# Edits to a minibinder against the ribonuclease P protein component

The target was the ribonuclease P protein component from Alloalcanivorax.

Target sequence: MVHRSALPDSPSLSFTRDQRLLGGDQFRAVFDAPDFRVSDRYILILARRNNLPQARLGLVVGRRRARRAVDRGAIKRRAREQFRLRQHALAGLDLIVLLRAPCPPDGGRSATPLLASLLDKLLAKRQQD

Starting binder: SSEEEEQFRYALGLARFAAEYIEDVRSDPDADEEDRQVYKALKSFVRGFLKRFLGIDVPDDDQ

Backbone model:
């Protein structure tokens, strides 16, 4: 069971290294020329088409907007979860999620509905293509 | 034009945000490898912004 159903190999919703947007050129391209933008007061999501069969995610969560390392980690974890749940619908997009205003220090709880709403709005914009 | 003005405002807002994040990572003893990779990409973005909109050439110091 554990070996055949190990988390990275079995679930279609796993988050792997290939889904991380860490390369300088690919990351910069999304920043320079996004195809889609959605935002609210706290979070900005940028997306750019990547011509791959998968989606990729980059995260920008700085100390000015989440002072404690535990809060930054929690927000990043929430963003990865909301991305993972939608990864097949997001296929073909490189996304960057930016925290642009301070969130309450609540383990990312207030960020989750914001992330979900923005990702759904992004998917709606994509469908209008 | 309105389109060019909107593009500049967008790029300026991102450049200001990127500069703040760059300083946050530079001064953060808890920054991890992911943060440092994003840091490098945002330095490249800011350098591009300065060249494109202000005509300032900043050398790439990551060799």
């Amino acid at each position: 069971m554990v070996h055949r159903s190990a988390l990275p190999d079995s679930p279609s919703l796993s988050f792997t290294r290939d889904q991380r947007l860490l390369g300088g050129d690919q990351f910069r391209a999304v920043f320079d020329a996004p195809d889609f933008r959605v935002s609210d007061r706290y979070i900005l999501i940028l997306a750019r088409r990547n011509n791959l069969p998968q989606a990729r995610l980059g995260l920008v969560v700085g100390r000015r907007r989440a002072r404690r390392a535990v809060d930054r980690g929690a927000i990043k974890r929430r963003a990865r979860e909301q991305f993972r749940l939608r990864q097949h619908a997001l296929a073909g997009l490189d996304l960057i999620v930016l925290l642009r205003a301070p969130c309450p220090p609540d383990g990312g709880r207030s960020a989750t509905p914001l992330l979900a709403s923005l990702l759904d709005k992004l998917l709606a914009k994509r469908q209008q293509d | 034009s309105s389109e060019e003005e909107e593009q500049f405002r967008y790029a300026l807002g991102l450049a200001r945000f990127a500069a703040e994040y760059i300083e946050d990572v530079r001064s953060d003893p808890d920054a991890d490898e992911e943060d440092r990779q994003v840091y490098k990409a945002l330095k490249s973005f800011v350098r591009g912004f300065l060249k494109r909109f202000l005509g300032i050439d900043v050398p790439d110091d990551d060799q």

All structures and effects on binding were computed, and none was tested experimentally.

## A11L and Y39L

With A11L and Y39L, predicted binding improved over the starting design. Binder L11, in helix 1, grazed target F31 and D32, where alanine had made no lasting contact. Position 39, in helix 2, stayed off the target. Added nonpolar surface may have helped, but neither edit was tested alone. Both were carried forward.

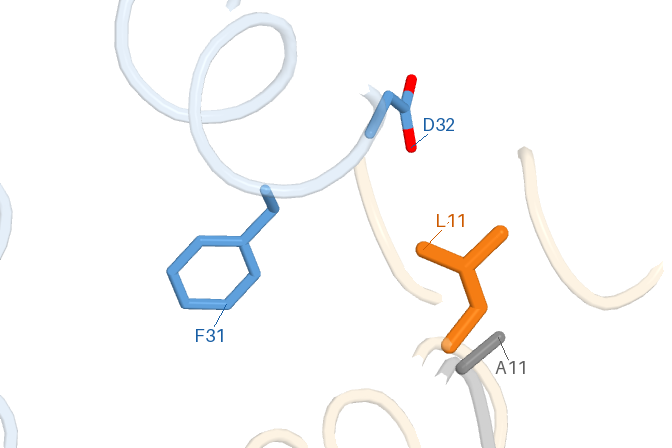
A11L beside target F31 and D32, with the old side chain gray, the new one orange and target residues blue. In every panel, a dashed line is a polar contact in that particular model; the text counts only contacts that most of the models share.

## Y21F

The Y21F variant's predicted affinity was about that of the running best. Either ring in helix 1 lay against target V60, V61 and G62, suggesting that the hydroxyl contributed little. The edit was not kept.

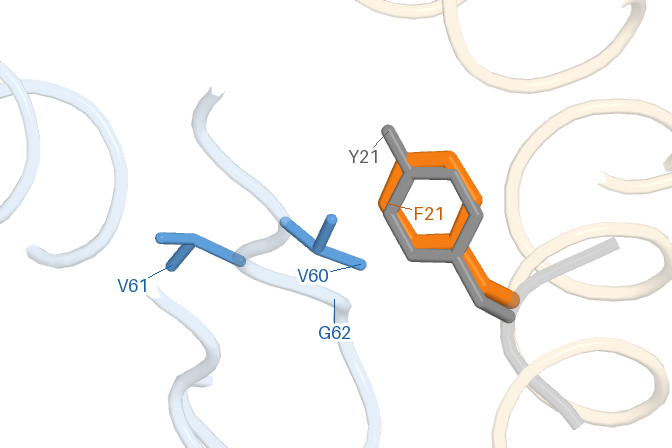
Y21F with target V60, V61 and G62.

## L42F

With L42F, affinity was expected to increase. In helix 2, leucine had touched target F27 and F31, whereas phenylalanine reached from F31 to V60. The larger ring probably filled this hydrophobic space better. Binder E34 and Q37 also gained hydrogen bonds to the target backbone, although a few helix 1 contacts disappeared. The variant became the running best.

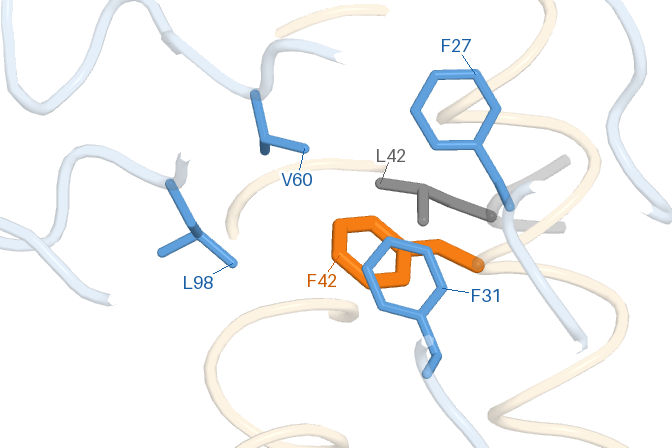
L42F with target F27, F31, V60 and L98.

## Y21F and F45V

For Y21F with F45V, predicted binding was essentially unchanged from the running best. Binder position 21 still met target V60 and G62. In helix 2, V45 retained contact with target F31 but gave up R28 and D32, so a large ring seemed unnecessary there. The pair was not adopted.

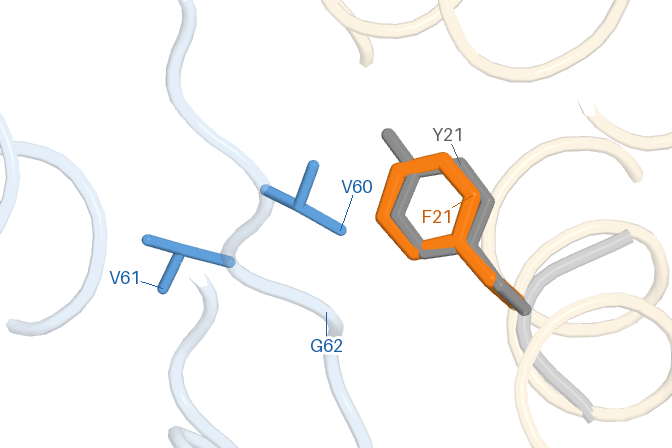
Y21F beside target V60, V61 and G62.

## A15S, Y21F, F45V and V46I

This variant's predicted affinity increased. Binder F21 and V45 behaved as in the preceding trial, pointing to A15S, V46I or both as the difference. Neither position touched the target, so any effect was presumably indirect, perhaps through the arrangement of the helices. Binder E20 gained a backbone hydrogen bond to target R64. All four edits were carried forward.

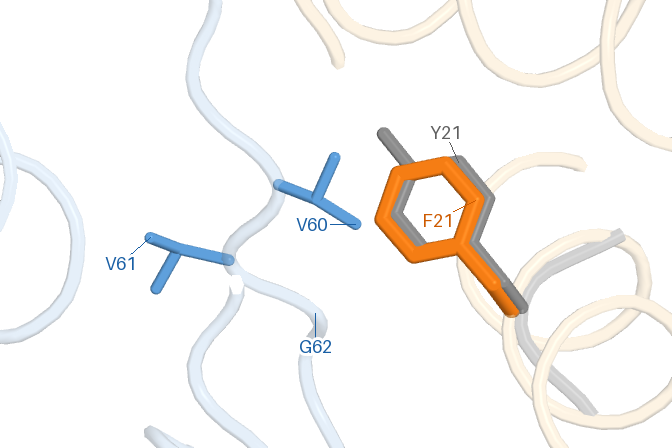
Y21F against target V60, V61 and G62.

## Y10F, F17V, D28R and A41M

With these edits, affinity was expected to fall sharply, and the binder could not be placed reliably. Its new contacts were therefore unknown. Y10F removed the hydroxyl available to bond with the backbone of target F31, and F17V shrank a side chain that had met target V60, R65 and L98. D28R put a positive charge in place of the loop's salt bridge to target R72. A41M enlarged a residue nestled among target G24, F27, R28 and F31. Any of these could have contributed, and all were dropped.

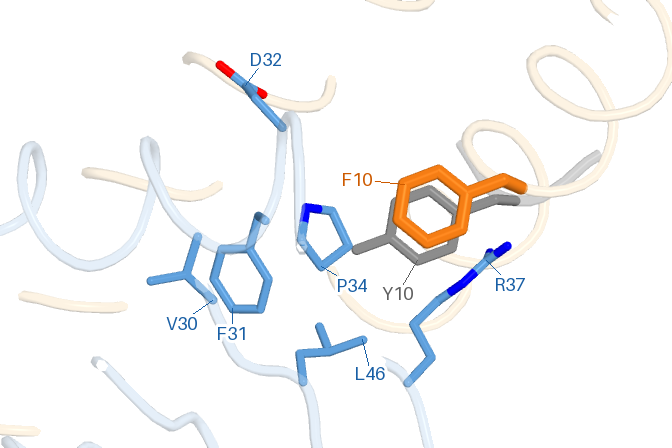
Y10F, with the variant laid onto the earlier design's pose, near target F31, P34, R37 and L46.

## Y10S and E20V

For Y10S with E20V, predicted binding deteriorated greatly. Binder Y10 had hydrogen-bonded to the backbone of target F31 and rested against P34, R37 and L46, but serine held none of these contacts. Binder V20 still touched target R64, without glutamate's salt bridges to R64 and R65. Both losses in helix 1 plausibly mattered, and the pair was discarded.

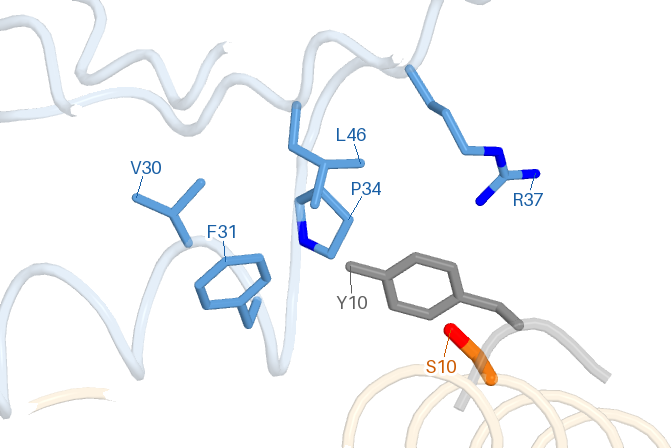
Y10S with target F31, P34, R37 and L46.

## E20Q, E23L, E34R and V45I

This variant's predicted affinity decreased. Binder Q20 hydrogen-bonded to target R65 but formed no salt bridges, and binder L23 lost the bridge to R64. Binder R34 exchanged a bridge to target K76 and a bond to the L59 backbone for bonds to the L21 and L22 backbone, near the like charge of target R20. Binder I45 added contact with target D32. Removing three acids from a basic surface was the likely cost. No edit was kept.

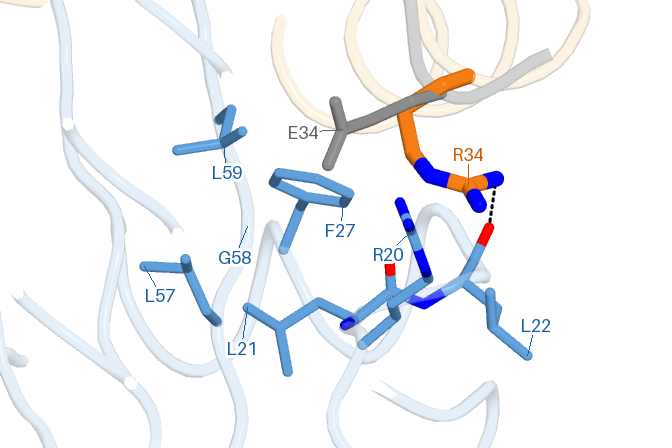
E34R with target R20, L21, L22, F27 and L59.

## D24Q

With D24Q, affinity was expected to stay about level. Glutamine, late in helix 1, lost the salt bridge to target R64 but hydrogen-bonded to the backbone of both R63 and R64 and touched G62. These contacts may have offset the missing charge. The running best retained aspartate.

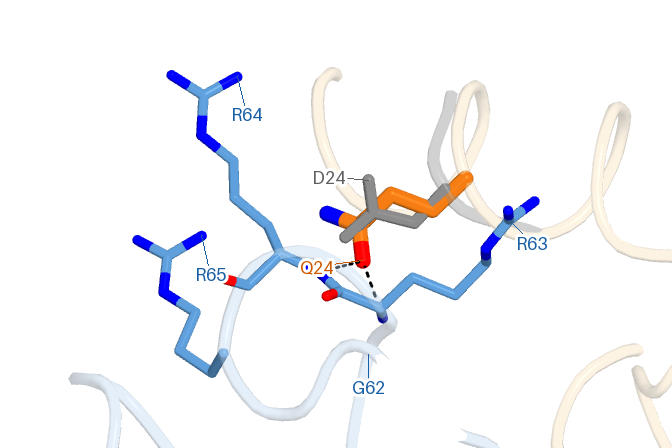
D24Q with target G62, R63, R64 and R65.

## L14F

For L14F, predicted binding was far weaker than for the running best. Leucine in helix 1 had lain against target F31, whereas phenylalanine met L98 instead, and binder Y10 lost contact with target L46. The rigid ring probably fitted poorly despite being hydrophobic. It was not kept.

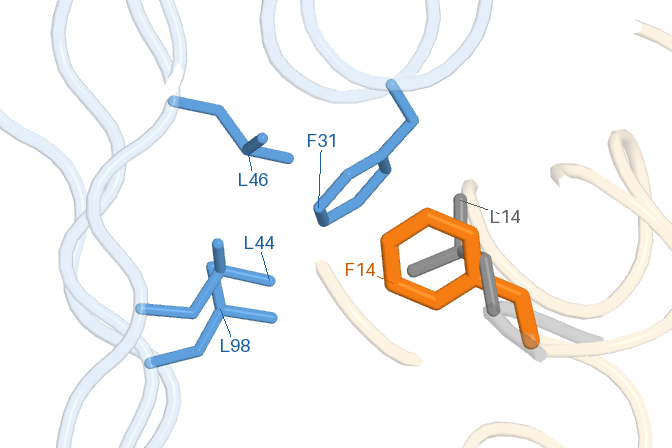
L14F with target F31, L44, L46 and L98.

## F17M, E20S, F21L and E34A

This variant's predicted affinity dropped steeply. Binder M17 kept target L98 and reached R100 but lost V60 and R65, while binder L21 traded target G62 for R65. Binder S20 offered only a hydrogen bond to target R65, and A34 lost the K76 salt bridge and L59 backbone bond. Two rings and two acids disappeared together, so the cost could not be apportioned. The set was discarded.

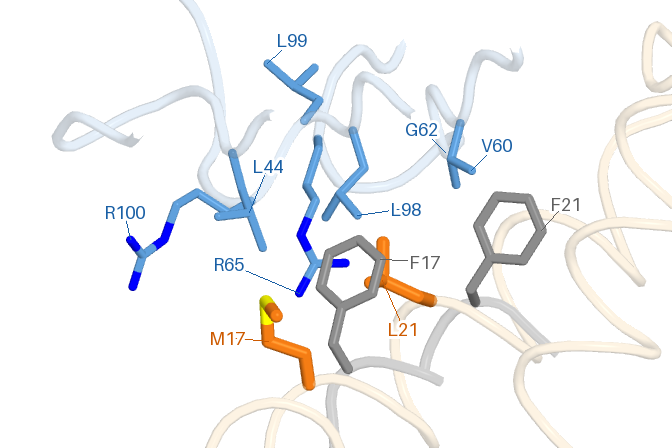
F17M and F21L with target V60, G62, R65, L98 and R100.

## F17D

With F17D, affinity was expected to decrease. Phenylalanine had covered target V60, R65 and L98, but aspartate only brushed R65, L98 and R100. Despite the nearby arginines, this site appeared to reward nonpolar bulk over negative charge. The edit was dropped.

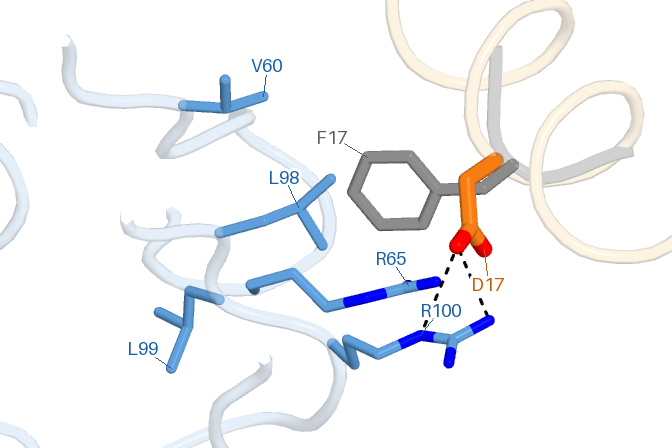
F17D with target V60, R65, L98 and R100.

## D30F

For D30F, predicted binding remained close to that of the running best. Both residues touched target A69 from the binder's loop, suggesting a site with little chemical preference. The edit was not adopted.

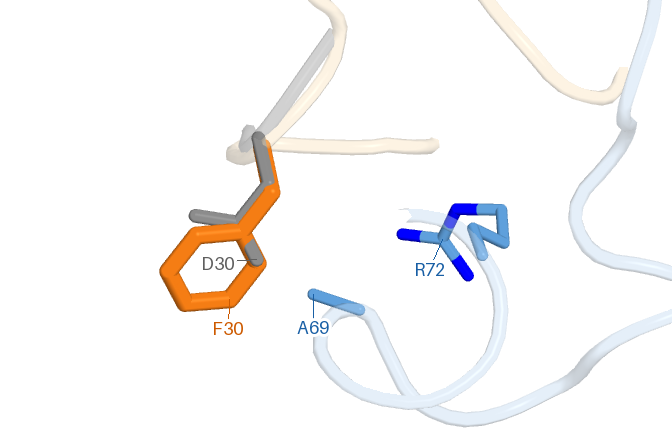
D30F with target A69 and R72.

## V38K and S44Q

This variant's predicted affinity decreased greatly. In helix 2, valine had contacted target F27 and V60, whereas lysine kept only F27. Binder position 44 met target R28 as either residue. A charge on the hydrophobic patch was the likelier problem, although it was not isolated. Neither edit was kept.

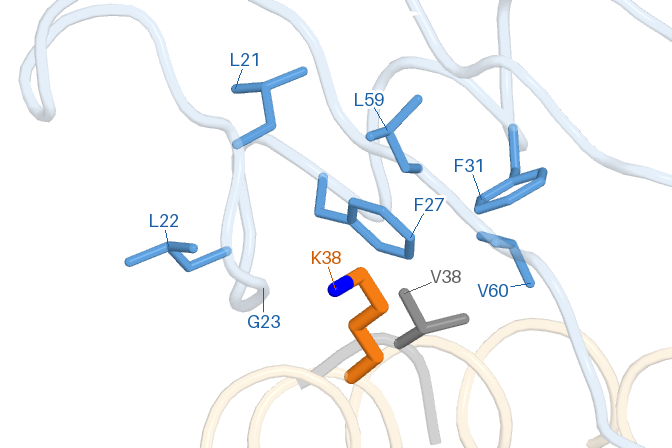
V38K with target F27, F31, L59 and V60.

## Y10W, F21M, F42L and G48H

With these edits, affinity was expected to drop substantially. Binder W10 and M21 kept their predecessors' partners, and H48 only skimmed target R28 and D32. Binder L42 lost target V60, undoing the earlier favorable edit, and binder E20 and E23 each lost an interaction with target R64. These changes may have contributed but did not clearly explain so large a decline. The set was dropped.

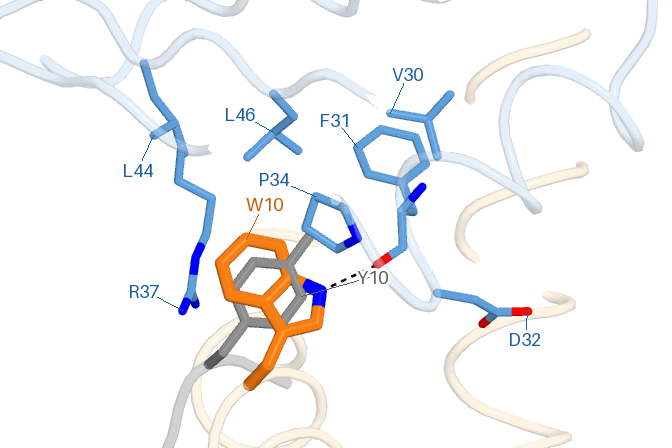
Y10W with target F31, P34, R37 and L46.

## V38T

For V38T, predicted binding deteriorated markedly. Threonine resembles valine in shape and still touched target F27 and V60. Its hydroxyl was probably costly to bury between them, consistent with the result for the lysine variant. Valine was retained.

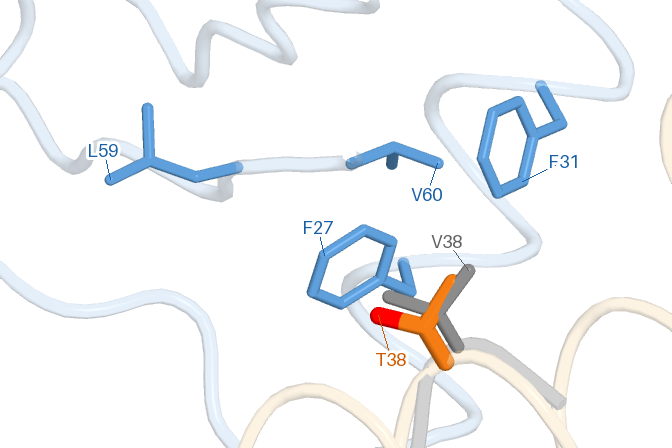
V38T with target F27, F31, L59 and V60.

## F21L and D30N

This variant's predicted affinity fell far below that of the running best. Binder L21 kept target V60 but lost G62, and binder F42 also lost V60. Binder N30 only grazed target A69 and R72. Since position 30 had tolerated phenylalanine, losing the ring at 21 was the more plausible cause. Neither edit was kept.

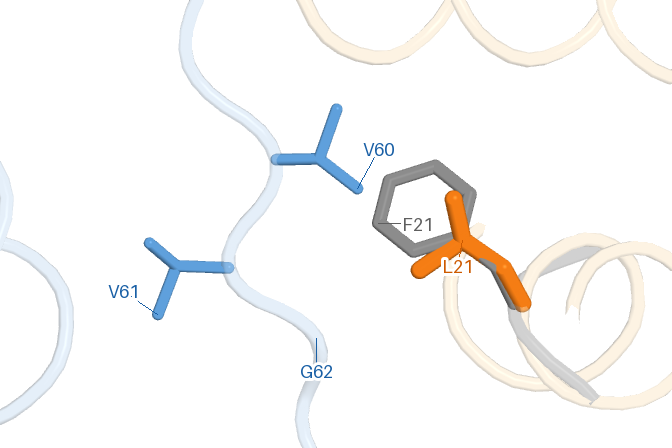
F21L with target V60, V61 and G62.

## Final design

The best design came from the fifth trial and carried A11L, A15S, Y21F, Y39L, L42F, F45V and V46I. Its predicted binding was far better than the starting design's, and its interface was modeled with confidence.

Final binder: SSEEEEQFRYLLGLSRFAAEFIEDVRSDPDADEEDRQVLKAFKSVIRGFLKRFLGIDVPDDDQ

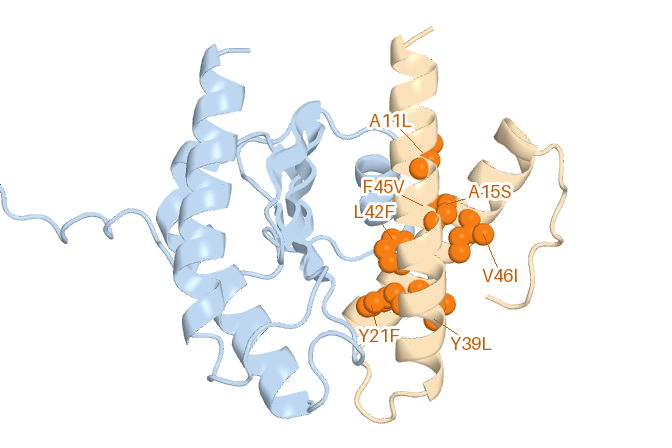
The final complex, with the target pale blue, the binder pale orange and side chains differing from the start as orange spheres.

## What the predictions favored

The predictions favored close-fitting nonpolar side chains over target F27, F31, V60 and L98: leucine at binder position 14, phenylalanine at 17 and 42, and valine at 38. They also appeared to favor phenylalanine or tyrosine at 21 and tyrosine at 10, although those rings and that tyrosine were removed only alongside other edits.

Around this patch, the better-predicted designs kept binder E20 and E23 against target R64 and R65, D28 against R72, and E34 against K76, with the evidence again coming from combined edits. Binder positions 24, 30 and 45 tolerated change. The edits to avoid, according to the predictions, were a polar side chain at 38, an acid at 17, a bulky ring at 14 and the removal of several acids facing the target's basic residues.